Client: The target is a bacterial ABM domain-containing protein: MHRIAKIKVDAKQLDVYKSLLNEQMNTAIKVEPGVLSYTAVADKKDATSIIIFEVYASVEAYQSHILTPHFKKYKDAVKDMVLSLELIDTDVVCQAKKENF

My starting antibody Fv, with its heavy (H:) and light (L:) chains each numbered sequentially, is: VH: EVQLVQSGAEVKKPGASVKVSCKASGYTFTNRNMHWVRQAPGQGLEWIGYIDLSKRKTTYRRKFQGRVTMTADTSTSTVYMELSSLRSEDTAVYYCARGDVISGRLAYWGQGTLVTVSS VL: DVQVTQSPSSLSASVGDRVTITCRSSQSLDFLDGFPGLSWYLHKPGKAPQLLIYEVIYQDSGVPDRFSGSGSGTDFTLTISSLQPEDFATYYCQQFSNGRSTFGQGTKVEIK

The predicted pose of the binder on its target:
Amino acid sequence: MHRIAKIKVDAKQLDVYKSLLNEQMNTAIKVEPGVLSYTAVADKKDATSIIIFEVYASVEAYQSHILTPHFKKYKDAVKDMVLSLELIDTDVVCQAKKENF
Amino acid sequence: EVQLVQSGAEVKKPGASVKVSCKASGYTFTNRNMHWVRQAPGQGLEWIGYIDLSKRKTTYRRKFQGRVTMTADTSTSTVYMELSSLRSEDTAVYYCARGDVISGRLAYWGQGTLVTVSS
Amino acid sequence: DVQVTQSPSSLSASVGDRVTITCRSSQSLDFLDGFPGLSWYLHKPGKAPQLLIYEVIYQDSGVPDRFSGSGSGTDFTLTISSLQPEDFATYYCQQFSNGRSTFGQGTKVEIK
């Protein structure tokens, strides 16, 4: 399951938001076998516009992920920092990386 | 702290209009939506509509189209809801509630404004 | 417009009981943009409504763990695992989709 999240963040809370996002993403990778990859980036022209590339082993892995204590903690902590959220379900066209990337 | 403070109770005659205010504090006023919800005596909650303060766009429930107007004054962080051509059925407590653009959740509510329509 | 219908309209229960309230939407609340806008509220006379659950499953801040939400598609459930004296109130589900919202008709939970 490959998905894109587009997030707009309140500028006054951006640093706190990024810290909370970083903590959630690293925890998920460490403890959830079904969370395969996260890449979060910010637009250089607008640091409050964040895009996340998400890879889950299956739909069931994603459904399990959103019920975890660390995701629920993140969701609750950032609920007033997020100004918009768009989730785009995708089909893979290509996924390539160097072996030691 | 997010706070929504509404104007006081109103008594109106049928055919009149009422304008209820909702003053917001504790957040960036133009980043969120403001919804209006009412409850008539003995009835459930009824969604009236919202104003998107970032896009300056309003959306009303069809039943209220043509009778309701929502406006905002960004200099005072205040939203207004005006309901015209009042009927006895419009007797209700009117709430403002801050909305999340994404999920439509209404986590912060004003204290409510009783509007009574009687002859 | 998407309509939501709650069941039951009222119920009587005792402190300590498990209470289940259902909300059925007239259309599937599938993830257009990735999540269903389905929320649950508690409302007592003379007070503003209180948000309990948002996005089907998430508790709002300060909401006790005895409140939980579940469901998908058209069928959604609020569960109170062990009813407390302060939980006697009217409960509402709310959907938000396509920029519009509707509330269920309410479920009144009364002491037996």

Consultant: All structures here, and every verdict on whether a change strengthens, weakens or preserves binding, are computed rather than measured.

Client: What's the likely effect of L:D60Q?

Consultant: A predicted loss in binding. L:D60, in CDR-L2, forms a salt bridge with target K79, and with glutamine there the binder has no reliable placement. Glutamine can hydrogen bond but carries no charge, which suggests that the charge pairing matters. The starting sequence remains the working design.

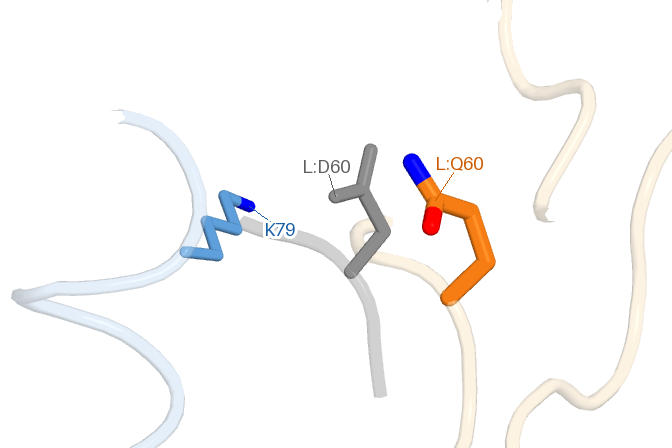
L:D60Q beside target K79, with the old side chain in gray, the new one in orange and target residues in blue. The close-ups each come from a single predicted structure, whose polar contacts are dashed; the text counts only contacts that most of the models share.

Client: For binding to the target, is the H:T28Q+H:R32E variant an upgrade or a downgrade?

Consultant: A predicted downgrade. In CDR-H1, H:T28 only grazes target K12, while H:R32 hydrogen bonds to the backbone of target D80 and V82. The variant's contacts are uncertain. Glutamate cannot donate those bonds and may be repelled by D80, but the effects of the two changes can't be separated.

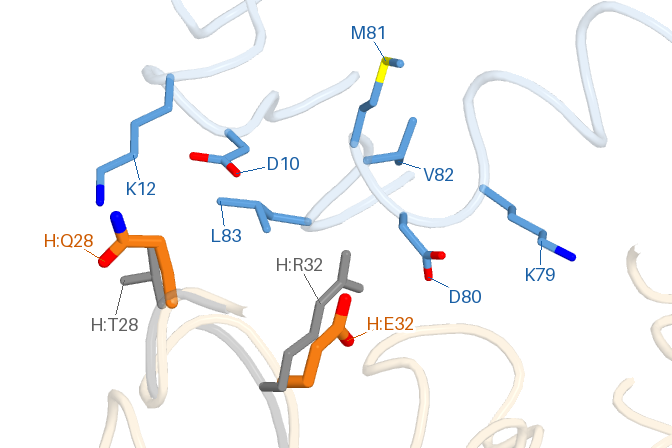
H:T28Q+H:R32E laid onto the earlier design's pose, with target residues including K12, D80 and V82.

Client: Can I order L:S61Y without worrying about losing binding?

Consultant: No, binding is expected to drop. The small hydroxyl side chain of L:S61, in CDR-L2, hydrogen bonds to target D76 and K79. No dependable pose emerges with tyrosine, whose hydroxyl sits at the far end of a bulky ring and probably cannot serve the same partners.

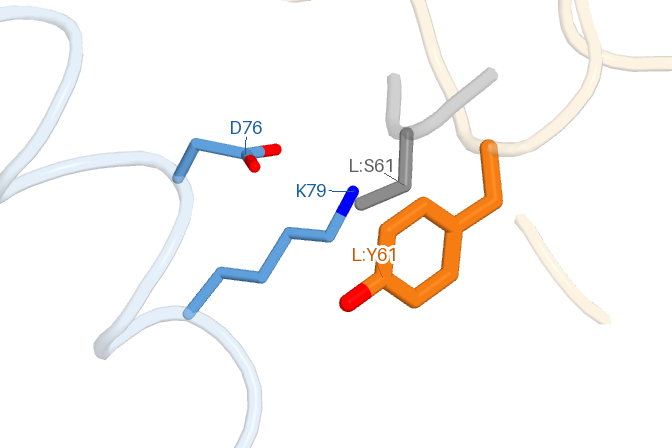
L:S61Y with target D76 and K79.

Client: If the H:R98Y variant were made, would it lose grip on the target?

Consultant: Yes, its grip is predicted to loosen. H:R98, at the base of CDR-H3, makes a salt bridge with target D80. How the tyrosine variant sits is unclear, but a neutral ring would be a poor substitute for a positive charge facing that aspartate.

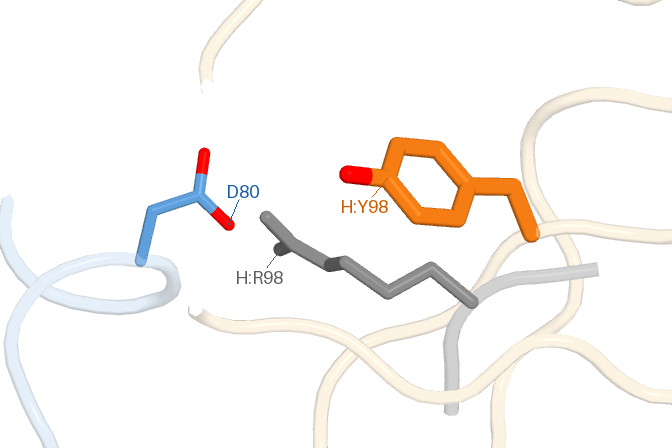
H:R98Y with target D80.

Client: Would you expect H:R32H+L:D33L to help this binder engage the target?

Consultant: Yes, it is expected to help, and it becomes the working design. H:H32 gives up the arginine's backbone hydrogen bonds and only brushes target D80. In CDR-L1, L:D33 has a backbone hydrogen bond with target L87 but lies near the like charge of E86, whereas the leucine rests against target D89. Elsewhere, H:V101 gains contact with target L83, and L:F35 shifts from target L85 to I66. Relief of charge repulsion is a plausible reason for the gain, though neither change is seen alone.

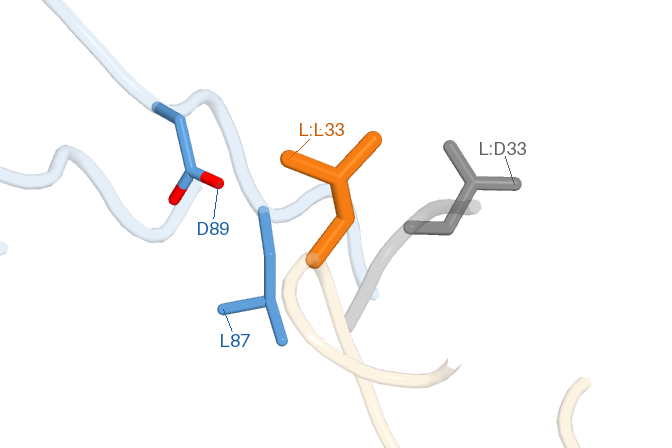
L:D33L with target L87 and D89, the old binder laid onto the new pose.

Client: Does the H:I102V variant still hold onto the target as well as before?

Consultant: Yes, about as well, by prediction. H:I102, in CDR-H3, lies against target V82, S84 and L85. Valine, one carbon smaller, keeps S84 and L85, while H:D100 comes near the like charge of target D80. A smaller branched side chain seems sufficient, but with no gain the working design keeps isoleucine.

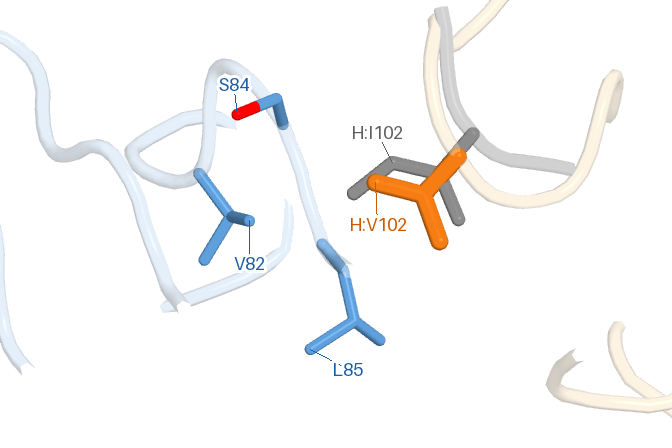
H:I102V with target V82, S84 and L85.

Client: What's the likely effect of H:I102R+L:Y58N?

Consultant: A large predicted loss in binding. H:I102 covers target V82, S84 and L85. L:Y58, in CDR-L2, hydrogen bonds to the backbone of target I66 and lies along K72 and K75. The variant cannot be placed with confidence. Arginine brings charge to a largely nonpolar spot, and asparagine lacks the ring's reach and surface, so either or both could be responsible.

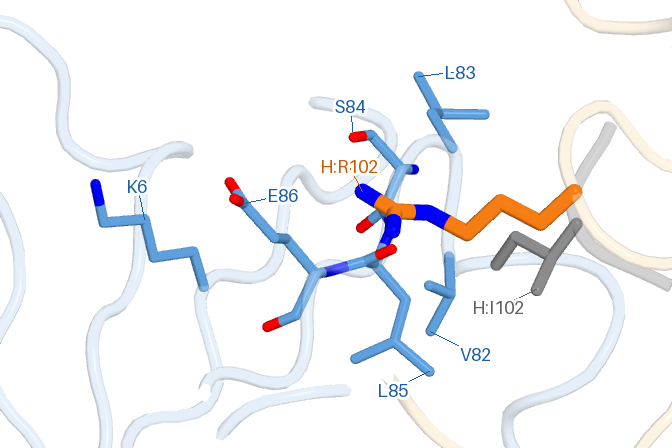
H:I102R laid onto the earlier design's pose, with target residues including V82, S84 and L85.

Client: Is H:N31V an upgrade or a downgrade for binding?

Consultant: A downgrade, as modelled. H:N31, in CDR-H1, touches target L83, and so does valine. Elsewhere, L:Y54 gains contact with target K75, and L:D60 comes close to the like charge of target D76. These contacts don't clearly explain the loss, though the asparagine's polar amide may be useful with target D10 nearby.

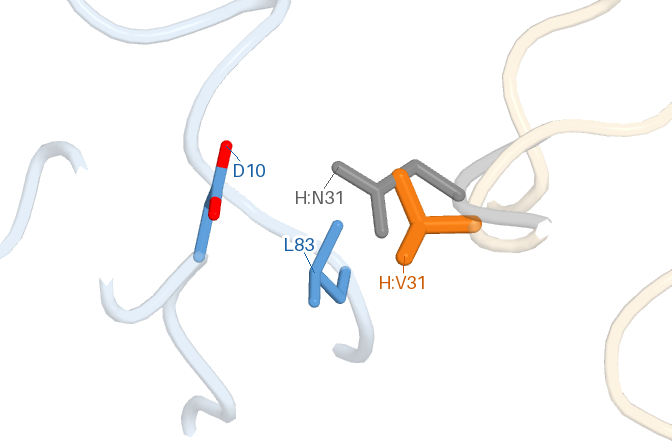
H:N31V with target D10 and L83.

Client: Can I order H:I102F without risking binding?

Consultant: No, binding is predicted to drop. Where isoleucine meets target V82, S84 and L85, phenylalanine makes no lasting contact. H:Y108 gains a hydrogen bond to target D80, but H:R105 ends up near the like charge of target K79. Since valine is tolerated, I infer that this spot needs a compact shape as well as a nonpolar surface.

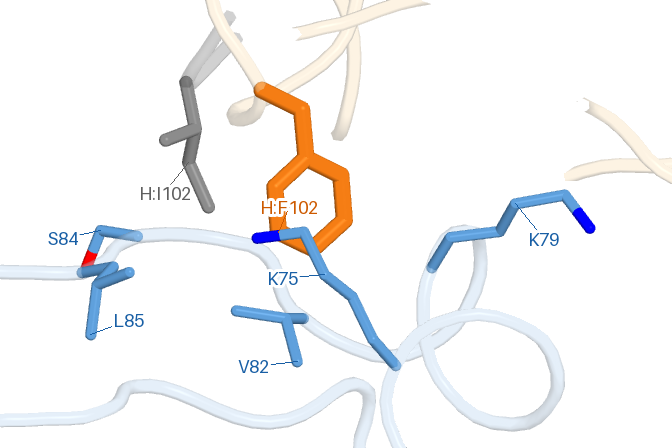
H:I102F with target K75, K79, V82, S84 and L85.

Client: If the H:N31D variant were made, would it lose grip on the target?

Consultant: Yes, its predicted grip would loosen sharply. The asparagine rests on target L83, while the aspartate variant has no trustworthy pose. The two side chains are almost the same size, so the likely trouble is a negative charge, with no hydrogen bond donor, near target D10. That would also fit the milder loss with neutral valine.

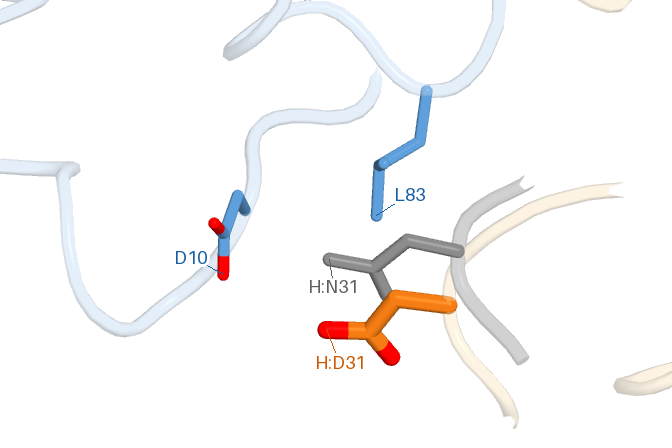
H:N31D with target D10 and L83.

Client: Would you expect L:Y54R+L:Y58L to help the binder engage?

Consultant: No, it is expected to hinder engagement severely. The framework residue L:Y54 leans on target K79, and L:Y58 lies along target K72 and K75 while bonding to the I66 backbone. The new contacts can't be read reliably. Tyrosine rings suit the long carbon stems of lysines. Arginine could repel those lysines, and leucine loses both ring and hydroxyl, but each one's share is unknown.

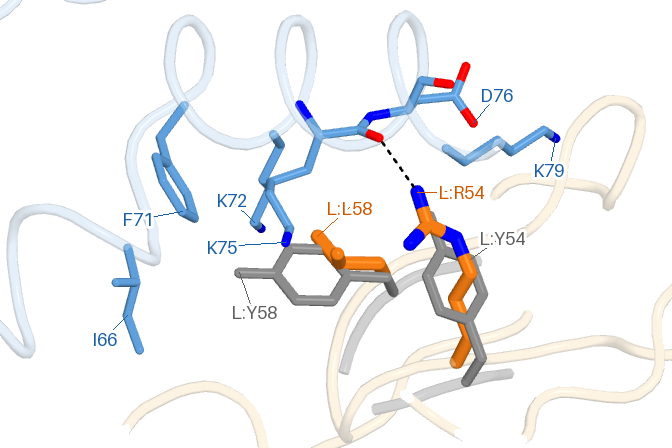
L:Y54R+L:Y58L with target residues including I66, K72, K75 and K79.

Client: Does the L:I57L variant still hold onto the target as well as before?

Consultant: Yes, and even better in the predictions, so it joins the working design. L:I57, in CDR-L2, only skims target I66 and L67, whereas leucine packs against both. L:L32 also gains a backbone hydrogen bond to target R3. Leucine is the same size but branches farther from the backbone, which probably fits this nonpolar helix surface more closely.

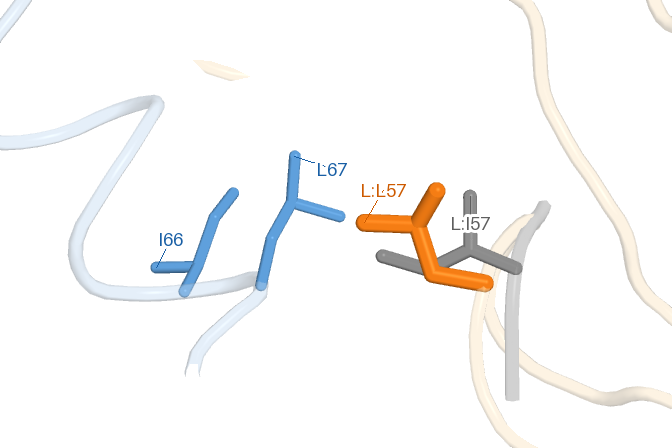
L:I57L with target I66 and L67.

Client: What's the likely effect of L:F31Q?

Consultant: Binding is predicted to weaken. L:F31, in CDR-L1, sits against target I66, and glutamine finds no consistent partner. A flexible polar side chain presumably cannot cover that hydrophobic residue as the ring does.

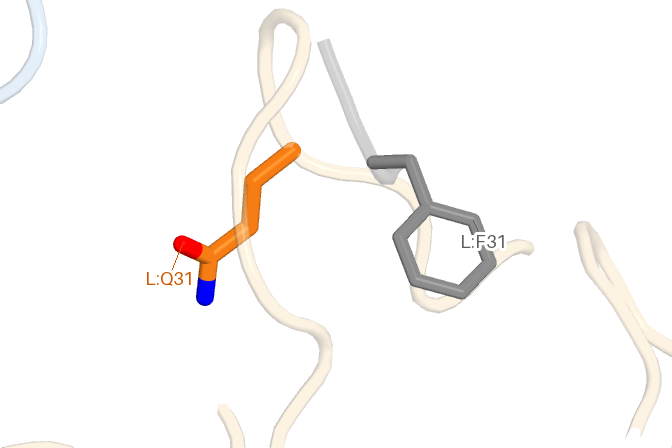
L:F31Q, the old binder laid onto the new pose, with no target residue close enough to be drawn.

Client: For binding, is L:F35Y+L:S61E an upgrade or a downgrade?

Consultant: A large predicted downgrade. L:F35, in CDR-L1, nestles among target I66, F71, L85 and L87, and L:S61 hydrogen bonds to target D76 and K79. The variant's position on the target is unresolved. Tyrosine may bury a hydroxyl in a hydrophobic patch, and glutamate may crowd or repel D76, though neither can be singled out.

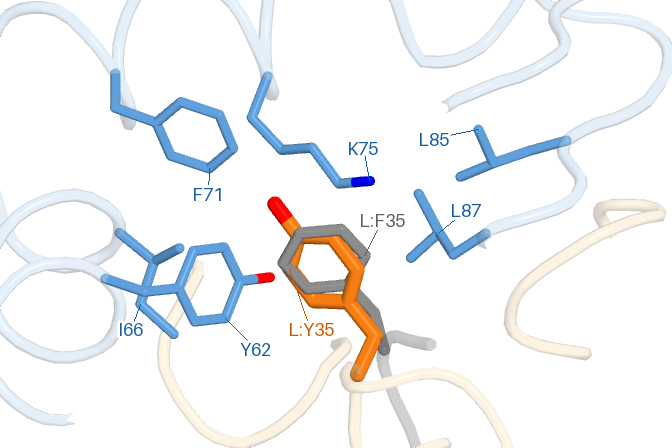
L:F35Y with target residues including I66, F71, L85 and L87.

Client: Can I order H:L106F+L:F35P without worrying about losing binding?

Consultant: No, predicted binding drops a great deal. Neither H:L106 nor its replacement in CDR-H3 keeps in touch with the target. L:P35 retains target I66 but loses F71, L85 and L87, and H:V101 comes away from target L83. Losing the ring that spans the target's helices and strand looks the likelier cause, although H:L106F could disturb the binder's loop indirectly.

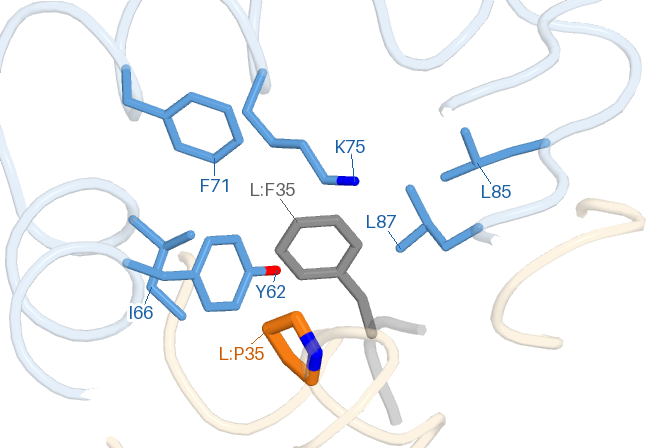
L:F35P with target residues including I66, F71, L85 and L87.

Client: If H:V101P+H:I102V were made, would it lose grip on the target?

Consultant: No, its grip is predicted to tighten, and both changes enter the working design. H:P101 meets target L83 just as valine does, and H:V102 keeps target S84 and L85 while giving up V82. The contacts don't explain the gain. H:I102V alone is about neutral in an earlier design, so proline may be steadying CDR-H3 by restricting its backbone, or the two may work together.

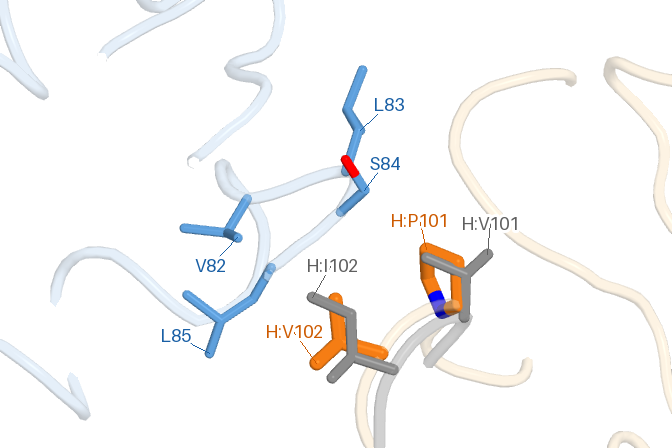
H:V101P+H:I102V with target V82, L83, S84 and L85.

Client: Would you expect H:P101F+L:Y54E to help this binder engage the target?

Consultant: No, it is expected to hinder engagement greatly. H:P101 rests on target L83 and L:Y54 on target K79, and no convincing arrangement appears once both are replaced. Phenylalanine adds bulk and frees the backbone, while glutamate removes an aromatic surface. Either could hurt, and any attraction between glutamate and K79 is apparently too little to compensate.

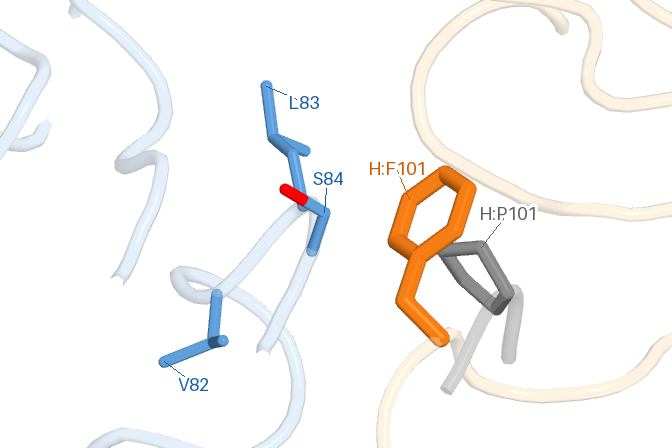
H:P101F with target V82, L83 and S84.

Client: Which design comes out best overall?

Consultant: The one carrying H:R32H+H:V101P+H:I102V+L:D33L+L:I57L. It is predicted to bind far better than the start, and its interface is modelled with confidence.

Its sequence is: VH: EVQLVQSGAEVKKPGASVKVSCKASGYTFTNHNMHWVRQAPGQGLEWIGYIDLSKRKTTYRRKFQGRVTMTADTSTSTVYMELSSLRSEDTAVYYCARGDPVSGRLAYWGQGTLVTVSS VL: DVQVTQSPSSLSASVGDRVTITCRSSQSLDFLLGFPGLSWYLHKPGKAPQLLIYEVLYQDSGVPDRFSGSGSGTDFTLTISSLQPEDFATYYCQQFSNGRSTFGQGTKVEIK

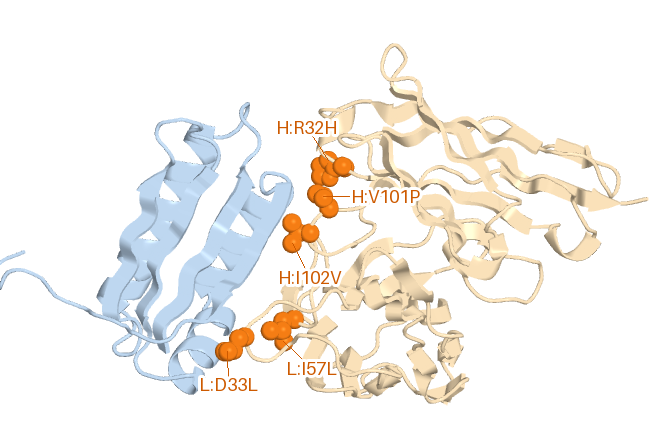
The whole final complex, with the target pale blue, the binder pale orange and the side chains that differ from the start as orange spheres.

Client: What does this target want from a binder?

Consultant: The predictions favor matched charges and hydrogen bonds along the target's stretch from K75 to D80. H:R98 and H:R105 pair with D80, L:E55 with K75 and L:D60 with K79, while the small L:S61 bonds to D76 and K79. The tyrosines L:Y54 and L:Y58 lie along the target's lysines, though they are only ever replaced alongside other changes. The neutral amide of H:N31 hydrogen bonds to target D10 in the final model.

They also favor closely fitted hydrophobic cover. That means aromatic rings at L:F31 and L:F35 around target I66, with L:F35 reaching F71 and L87, and leucine at L:L57 against target L67. L:L33, which arrives together with H:R32H, ends up against target M1, V59, Y62 and D89. Along the target strand from L83 to L85, the compact H:P101 and H:V102 fare best.

The predictions argue against removing the salt bridges of H:R98 or L:D60, putting an acid near target D10, placing bulky rings at H:V102 or L:S61, and stripping aromatic side chains from the light chain's contact surface.